Designing a minibinder for a colicin-like pore-forming protein

The target is a colicin-like pore-forming protein from Escherichia coli, possibly a single domain of it. The binding site lies along its helices, where aromatic and aliphatic side chains are flanked by charged ones.

Target sequence: LENAKKSVDVKVTGFPGWRDVQKKLQRQLEAKQAEYSAVENELKNAVSFRDGKAAEVKEAEQKLKEAQDALEKSQIKDAVDTMVGFYQYITEQYGEKYAKIAQDLAEKSKGKKIQGVD

Starting binder, 69 residues: LEELERELLEAIESAESTEEAIEIFFRFSDEFLDAIEGGAPREELRIRERSAYRAIDKVQRMIRRDRRR

Modelled complex:
Amino acid sequence: LENAKKSVDVKVTGFPGWRDVQKKLQRQLEAKQAEYSAVENELKNAVSFRDGKAAEVKEAEQKLKEAQDALEKSQIKDAVDTMVGFYQYITEQYGEKYAKIAQDLAEKSKGKKIQGVD
Amino acid sequence: LEELERELLEAIESAESTEEAIEIFFRFSDEFLDAIEGGAPREELRIRERSAYRAIDKVQRMIRRDRRR
């Protein structure tokens, strides 16, 4: 009965003691600390997300550069191969023609010299 | 660079025989290879490549002309 009266008196009166004030302030402090911890975790996560995206950008930039370099080397090689191929074609098809023309001229010239000398 | 391309086009136009056109192609090819080895700017390499292809076309036209005769 005495414990029940004591308990009822505290609830009914809403009696503000210094211990009740201290408990309220302690709860407010703990709530603020939890709020700061939540904000700190949000910041940590945002920084981690930002850093992950920065790494993805750097990797993509490197892959792009490697692809650009490979393309440039391939284009230069194709041009060189085309020129070499055309050079070989001309040497085979037209160089033989020139060789024959030069041989014919040398034979005609040789024949004239031989007759003049002989 | 516009000066370079103009000079190369003038050289191609100046060729009046198949032999001259062939000599122009050989010269352009040698200059292109030299430019590659010398690390020439990409734009210069593109101009030299285009000019070498034009020289190829000129040689082919001259060969067709010669075969008609």

The binder meets the site with its second and third helices. Each design makes substitutions in the current lead, the best binder so far, which at first is the starting sequence. All structures and changes in binding here are computed predictions, not measurements.

1. What does Q to M at position 60, in the binder's third helix, do? The prediction is essentially unchanged. Glutamine already rests against target F86, and methionine keeps that contact while reaching target Y89. The wider contact brings no clear benefit alone, so the starting design remains the current lead.

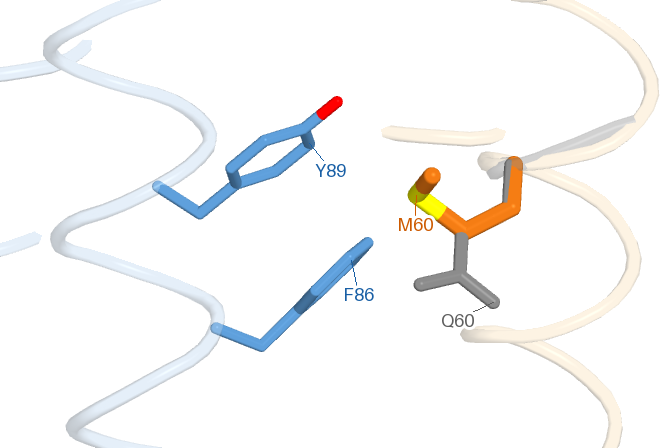
Q to M at position 60 beside target F86 and Y89, with the old binder overlaid on the new pose, the old side chain gray, the new one orange and target residues blue. In every panel, a dashed line is a polar contact in that particular model; the text goes by what most predictions agree on, which may be fewer bonds.

2. How does the second helix take I to A at position 22, F to L at position 25 and L to M at position 33? The design comes out behind in the prediction and is dropped. In the current lead, binder I22 meets target I90, Y94 and Y98, binder F25 meets target M83, F86 and Y87, and binder L33 meets target V80. The variant cannot be placed reliably, so lost hydrophobic bulk is only a plausible explanation.

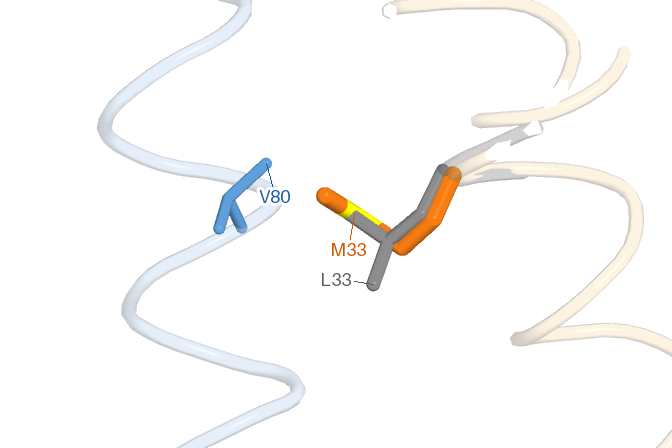
L to M at position 33 near target V80, with the variant overlaid on the earlier pose.

3. What about E to R at position 49, A to L at position 52 and Q to M at position 60, all in the third helix? Together they are expected to enhance affinity greatly, and this design becomes the current lead. Arginine keeps the contact with target A79 and adds Q75, leucine offers target M83 a larger nonpolar surface, and methionine again reaches target Y89. Binder F25 gains target I90, while binder S29 and L33 replace F32 against target M83. Since methionine alone makes little difference, the gain probably involves position 49, 52 or both.

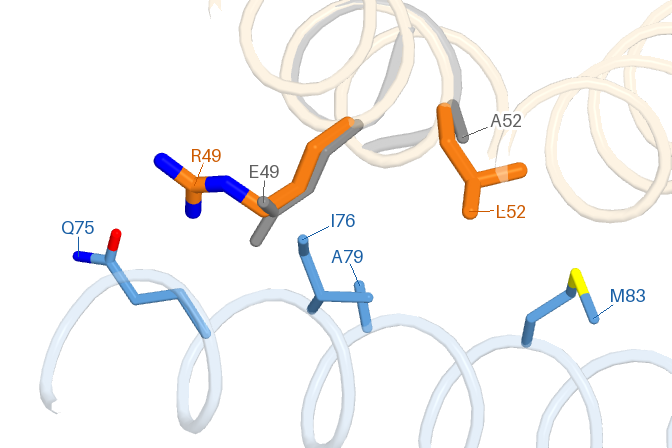
E to R at position 49 and A to L at position 52 with target Q75, I76, A79 and M83, the old binder overlaid on the new pose.

4. What follows from E to Q at position 19, F to H at position 25 and I to L at position 63? This set is expected to hurt and is not kept. Glutamine gives up a salt bridge to target K97. Histidine, smaller and more polar than phenylalanine, holds target F86 and Y87 but loses M83 and I90. Leucine still meets target Y94, making the other two substitutions the likelier causes.

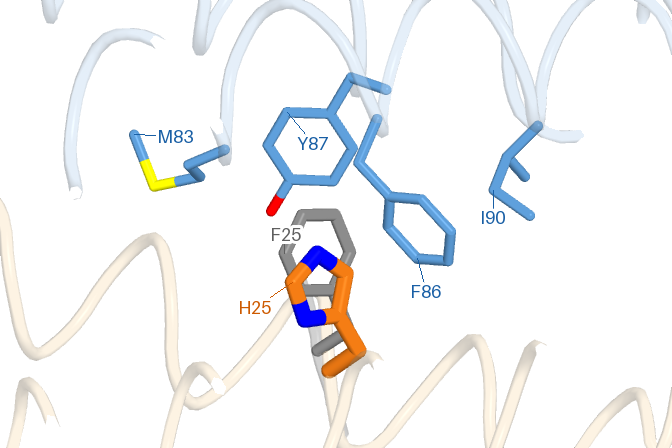
F to H at position 25 among target M83, F86, Y87 and I90.

5. Does I to L at position 36, in the second helix, matter? The design comes out level in the prediction, and isoleucine stays. Either isomer lies against target I76, suggesting that this contact tolerates a shift in branching.

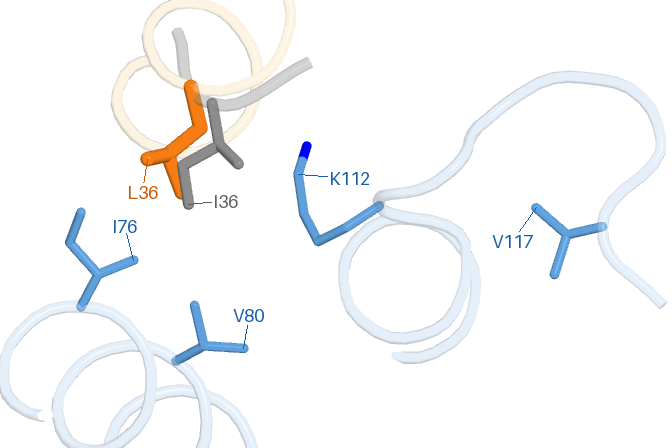
I to L at position 36 with target I76, V80, K112 and V117.

6. What does a charge reversal in the third helix, R to E at position 46, bring? Predicted affinity hardly moves, so the current lead stands. Arginine's salt bridge to target E72 disappears, and glutamate only grazes target Q75. That bridge seems dispensable, perhaps because binder R42 also pairs with target E72.

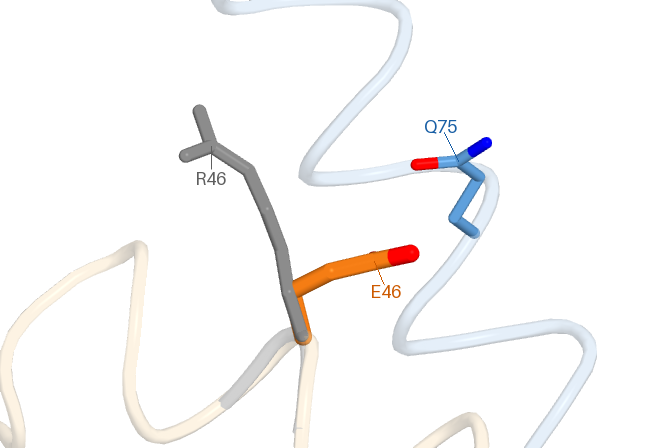
R to E at position 46 near target Q75, with the old binder overlaid on the new pose.

7. How does E to P at position 23 fare? It is expected neither to help nor to hurt, and is not adopted. Both residues merely brush target Y98, though binder F25 loses target I90 in the variant. Proline usually strains a helix, but may be tolerated this near the start of the second one.

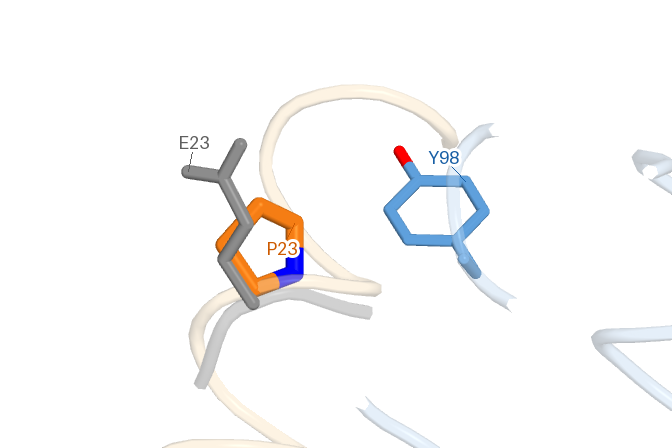
E to P at position 23 beside target Y98.

8. What happens with D to W at position 30, L to D at position 33 and R to N at position 42? The prediction is about even, leaving the current lead in place. Tryptophan trades a salt bridge with target K108 for packing against target D104, L105 and K108. Aspartate only skims target S109, abandoning leucine's contacts with target M83, L105, K108 and K112. Asparagine touches target E72 but lacks arginine's salt bridges. Gains and losses may cancel.

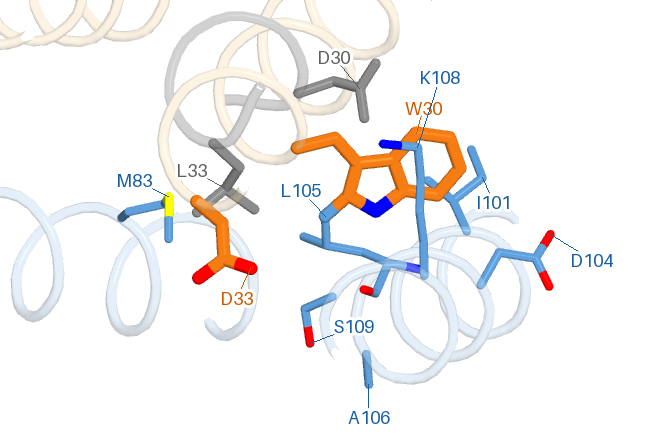
L to D at position 33 and D to W at position 30 with target M83, D104, L105, K108 and S109.

9. And R to S at position 42 alone? No appreciable change in affinity is expected, and arginine stays. Its salt bridges to target D69 and E72 give way to a serine hydrogen bond with E72, and binder R46 loses its bridge too. Charge pairing with this acidic patch apparently adds little.

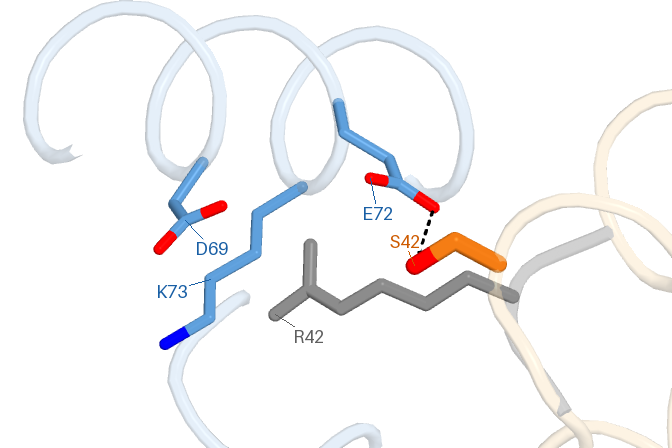
R to S at position 42 with target D69, E72 and K73.

10. What comes of E to D at position 19, early in the second helix? The design comes out ahead in the prediction and becomes the current lead. Aspartate preserves the salt bridge to target K97 and adds a hydrogen bond to target Y98, so the shorter side chain probably positions the same charge better. Farther along, binder D30 replaces S29 against target L105, and binder F32 regains target M83.

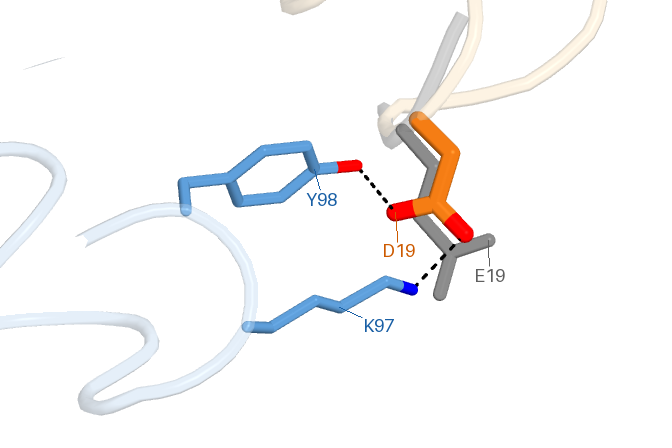
E to D at position 19 beside target K97 and Y98.

11. Where do I to V at position 22, L to Q at position 33 and Y to A at position 53 leave the binder? They are expected to reduce affinity and are discarded. Valine retains target Y98 but loses I90 and Y94. Glutamine keeps target M83 but not K108 or S109, and alanine gives up tyrosine's contacts with target A79 and T82. Each thins the packing, so none can be blamed alone.

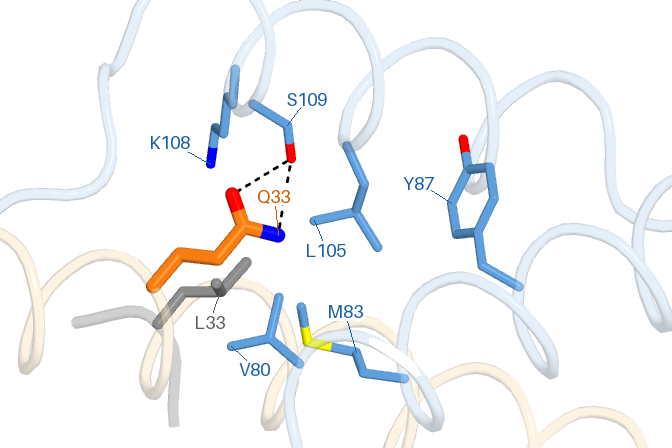
L to Q at position 33 with target V80, M83, Y87, L105, K108 and S109.

12. What is the effect of D to E at position 19, I to Y at position 22 and R to F at position 49? The design falls far behind in the prediction and is set aside. With no dependable model of the complex, its contacts are unknown. Glutamate undoes the favorable substitution of design 10, tyrosine may crowd the space among target I90, Y94 and Y98, and phenylalanine may suit target Q75 less well than arginine does.

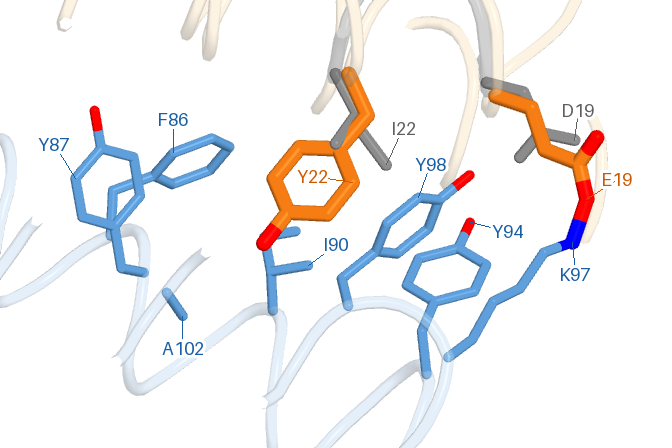
I to Y at position 22 and D to E at position 19 with target I90, Y94, K97 and Y98.

13. How does D to R at position 30, midway along the second helix, compare? It is expected to help, and this design takes over as the current lead. Arginine keeps the contact with target L105 but gives up aspartate's salt bridge to target K108. Binder E37 now pairs with that lysine, and binder L33 reaches target I114. The benefit may therefore come from rearranged neighbors.

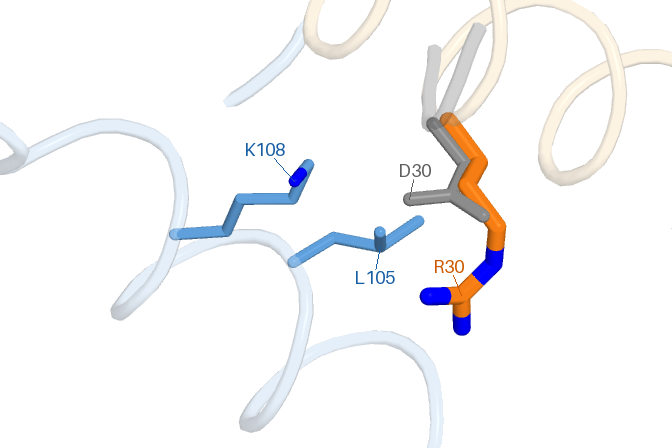
D to R at position 30 beside target L105 and K108.

14. What does an aromatic ring do, with R to Y at position 42? The two designs roughly tie in the prediction, so arginine is retained. Tyrosine lies against target E72 and I76 and hydrogen bonds to target Q75, while binder F32 and L45 also reach target I76. The salt bridges from binder R42 and R46 vanish, as does a possible repulsion from target K65. Quite different chemistries seem to serve equally here.

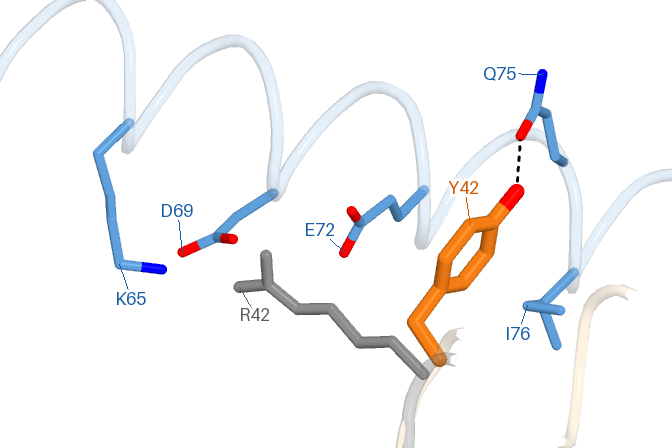
R to Y at position 42 with target K65, D69, E72, Q75 and I76.

15. What of R to Y at position 30, Y to L at position 53 and I to M at position 56? Lower affinity is expected, and the current lead is unchanged. The new tyrosine adds a hydrogen bond to target D104 and contact with K108, and methionine extends from target F86 to T82 and M83. However, leucine loses target A79 and T82, and binder F26 loses target A102. Design 11 also removes binder Y53, which hints that its ring matters without isolating it.

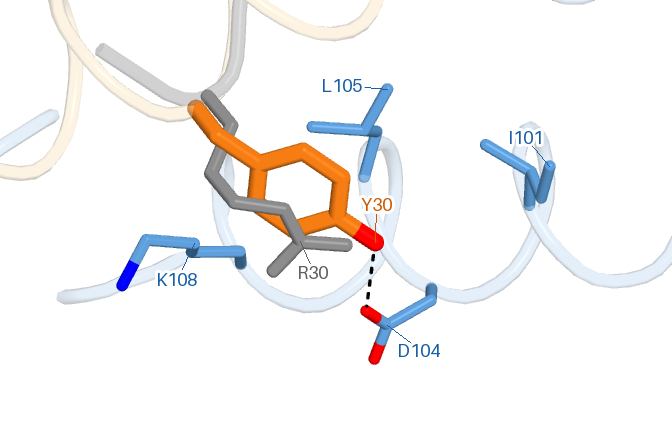
R to Y at position 30 with target I101, D104, L105 and K108.

16. How does the interface respond to F to L at position 26, in the second helix? This substitution is expected to reduce affinity sharply and is not kept. Phenylalanine nestles among target Y87, I90, Y98, I101, A102 and L105, whereas leucine reaches only Y87, Y98 and I101. Binder R30, F32 and L33 also lose contacts, despite new ones forming with target V80 and Y94. Filling this pocket appears to take more than a smaller hydrophobic side chain offers.

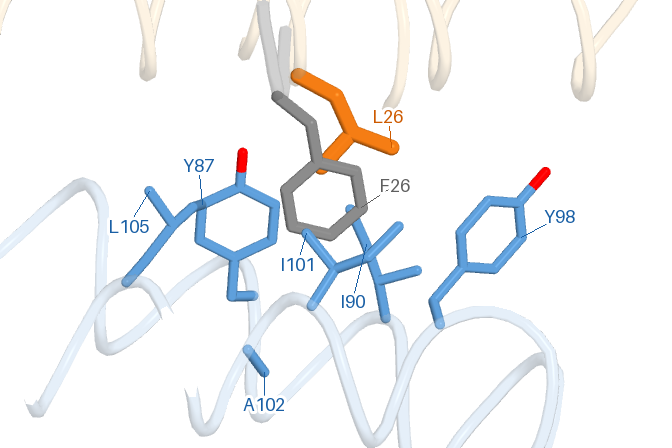
F to L at position 26 among target Y87, I90, Y98, I101, A102 and L105.

17. What results from I to V at position 22, I to Y at position 63 and R to D at position 67? The prediction puts this design far behind, and it is dropped. Valine again loses target Y94. Tyrosine also leaves that residue, hydrogen bonding instead to target Q93, while aspartate forfeits arginine's bond to Q93. Binder D19 loses its hydrogen bond to target Y98, and binder F26 loses target A102 and L105. Uncovering target Y94 may contribute, but the effects cannot be separated.

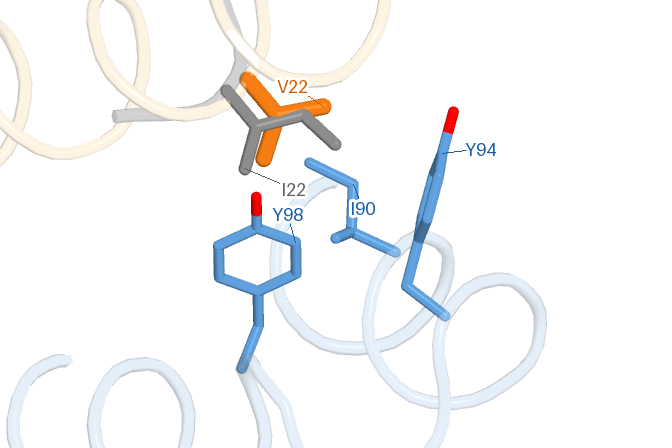
I to V at position 22 with target I90, Y94 and Y98.

18. Does V to Q at position 59, in the third helix, make a difference? It is expected to hurt badly, so valine stays. Valine sits against target F86, and the variant has no trustworthy bound arrangement to compare. A longer, polar side chain probably fits poorly beside that ring, where its amide could lack hydrogen-bond partners.

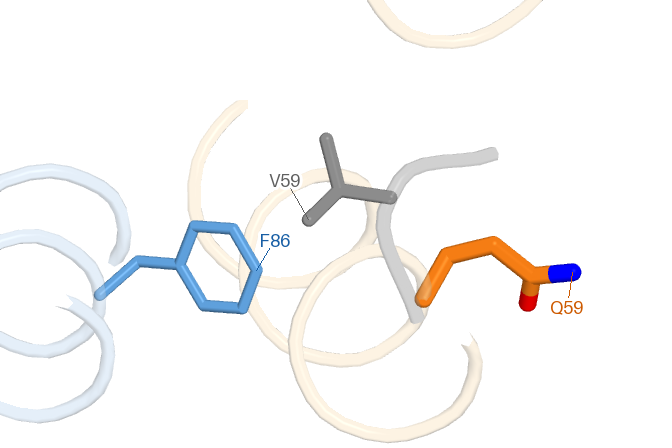
V to Q at position 59 near target F86, with the variant overlaid on the earlier pose.

19. How do D to H at position 19, F to L at position 32 and E to K at position 37 work out? The design comes out behind in the prediction and is not adopted. Histidine loses the bonds to target K97 and Y98, and leucine keeps target M83 but not A79. Lysine loses target K108 and I114, plausibly through charge repulsion. Binder F26 also slips from target I90, A102 and L105, so several losses could share responsibility.

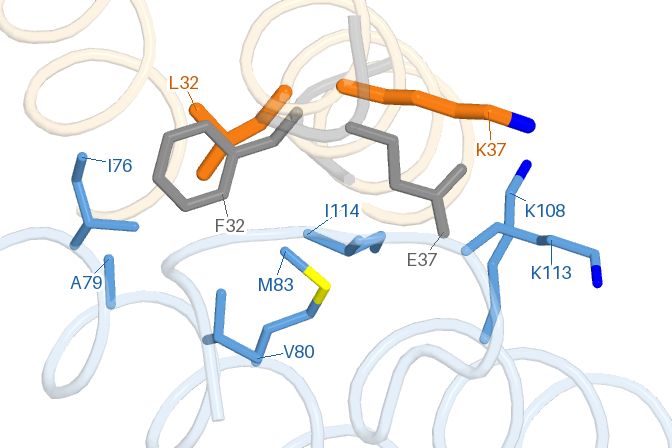
F to L at position 32 and E to K at position 37 with target A79, M83, K108 and I114.

The best binder overall is design 13, far ahead of the start in the prediction and with a confidently modelled interface. It carries E to D at position 19, D to R at position 30, E to R at position 49, A to L at position 52 and Q to M at position 60.

Final sequence: LEELERELLEAIESAESTDEAIEIFFRFSREFLDAIEGGAPREELRIRRRSLYRAIDKVMRMIRRDRRR

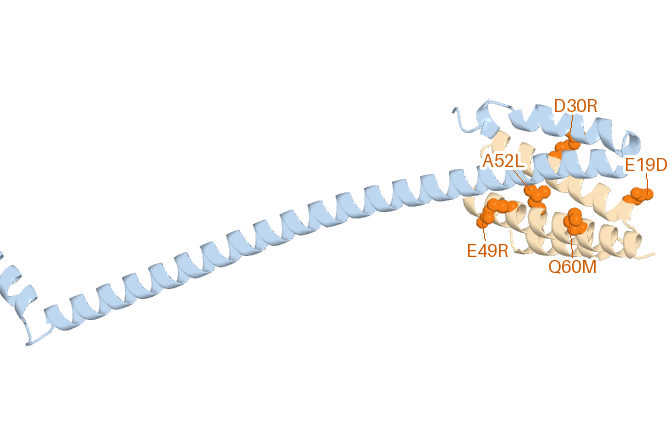
The whole final complex, with the target pale blue, the binder pale orange and side chains that differ from the start as orange spheres.

The predictions favor a closely fitted hydrophobic face covering target M83, F86, Y87, I90, Y94 and Y98. The clearest evidence is for phenylalanine at binder position 26 and compact, nonpolar valine at 59. Combined substitutions also support binder I22, F25 and Y53, and the trio of R49, L52 and M60, though their individual shares are uncertain.

Around that face, the predictions prefer a short acid at binder position 19 for target K97 and Y98, and arginine over aspartate at 30, with binder E37 pairing with target K108. Binder positions 23, 36, 42 and 46 tolerate the substitutions tried without gaining from them. What the predictions discourage is shrinking the central hydrophobic side chains or making them polar, even when new contacts appear elsewhere.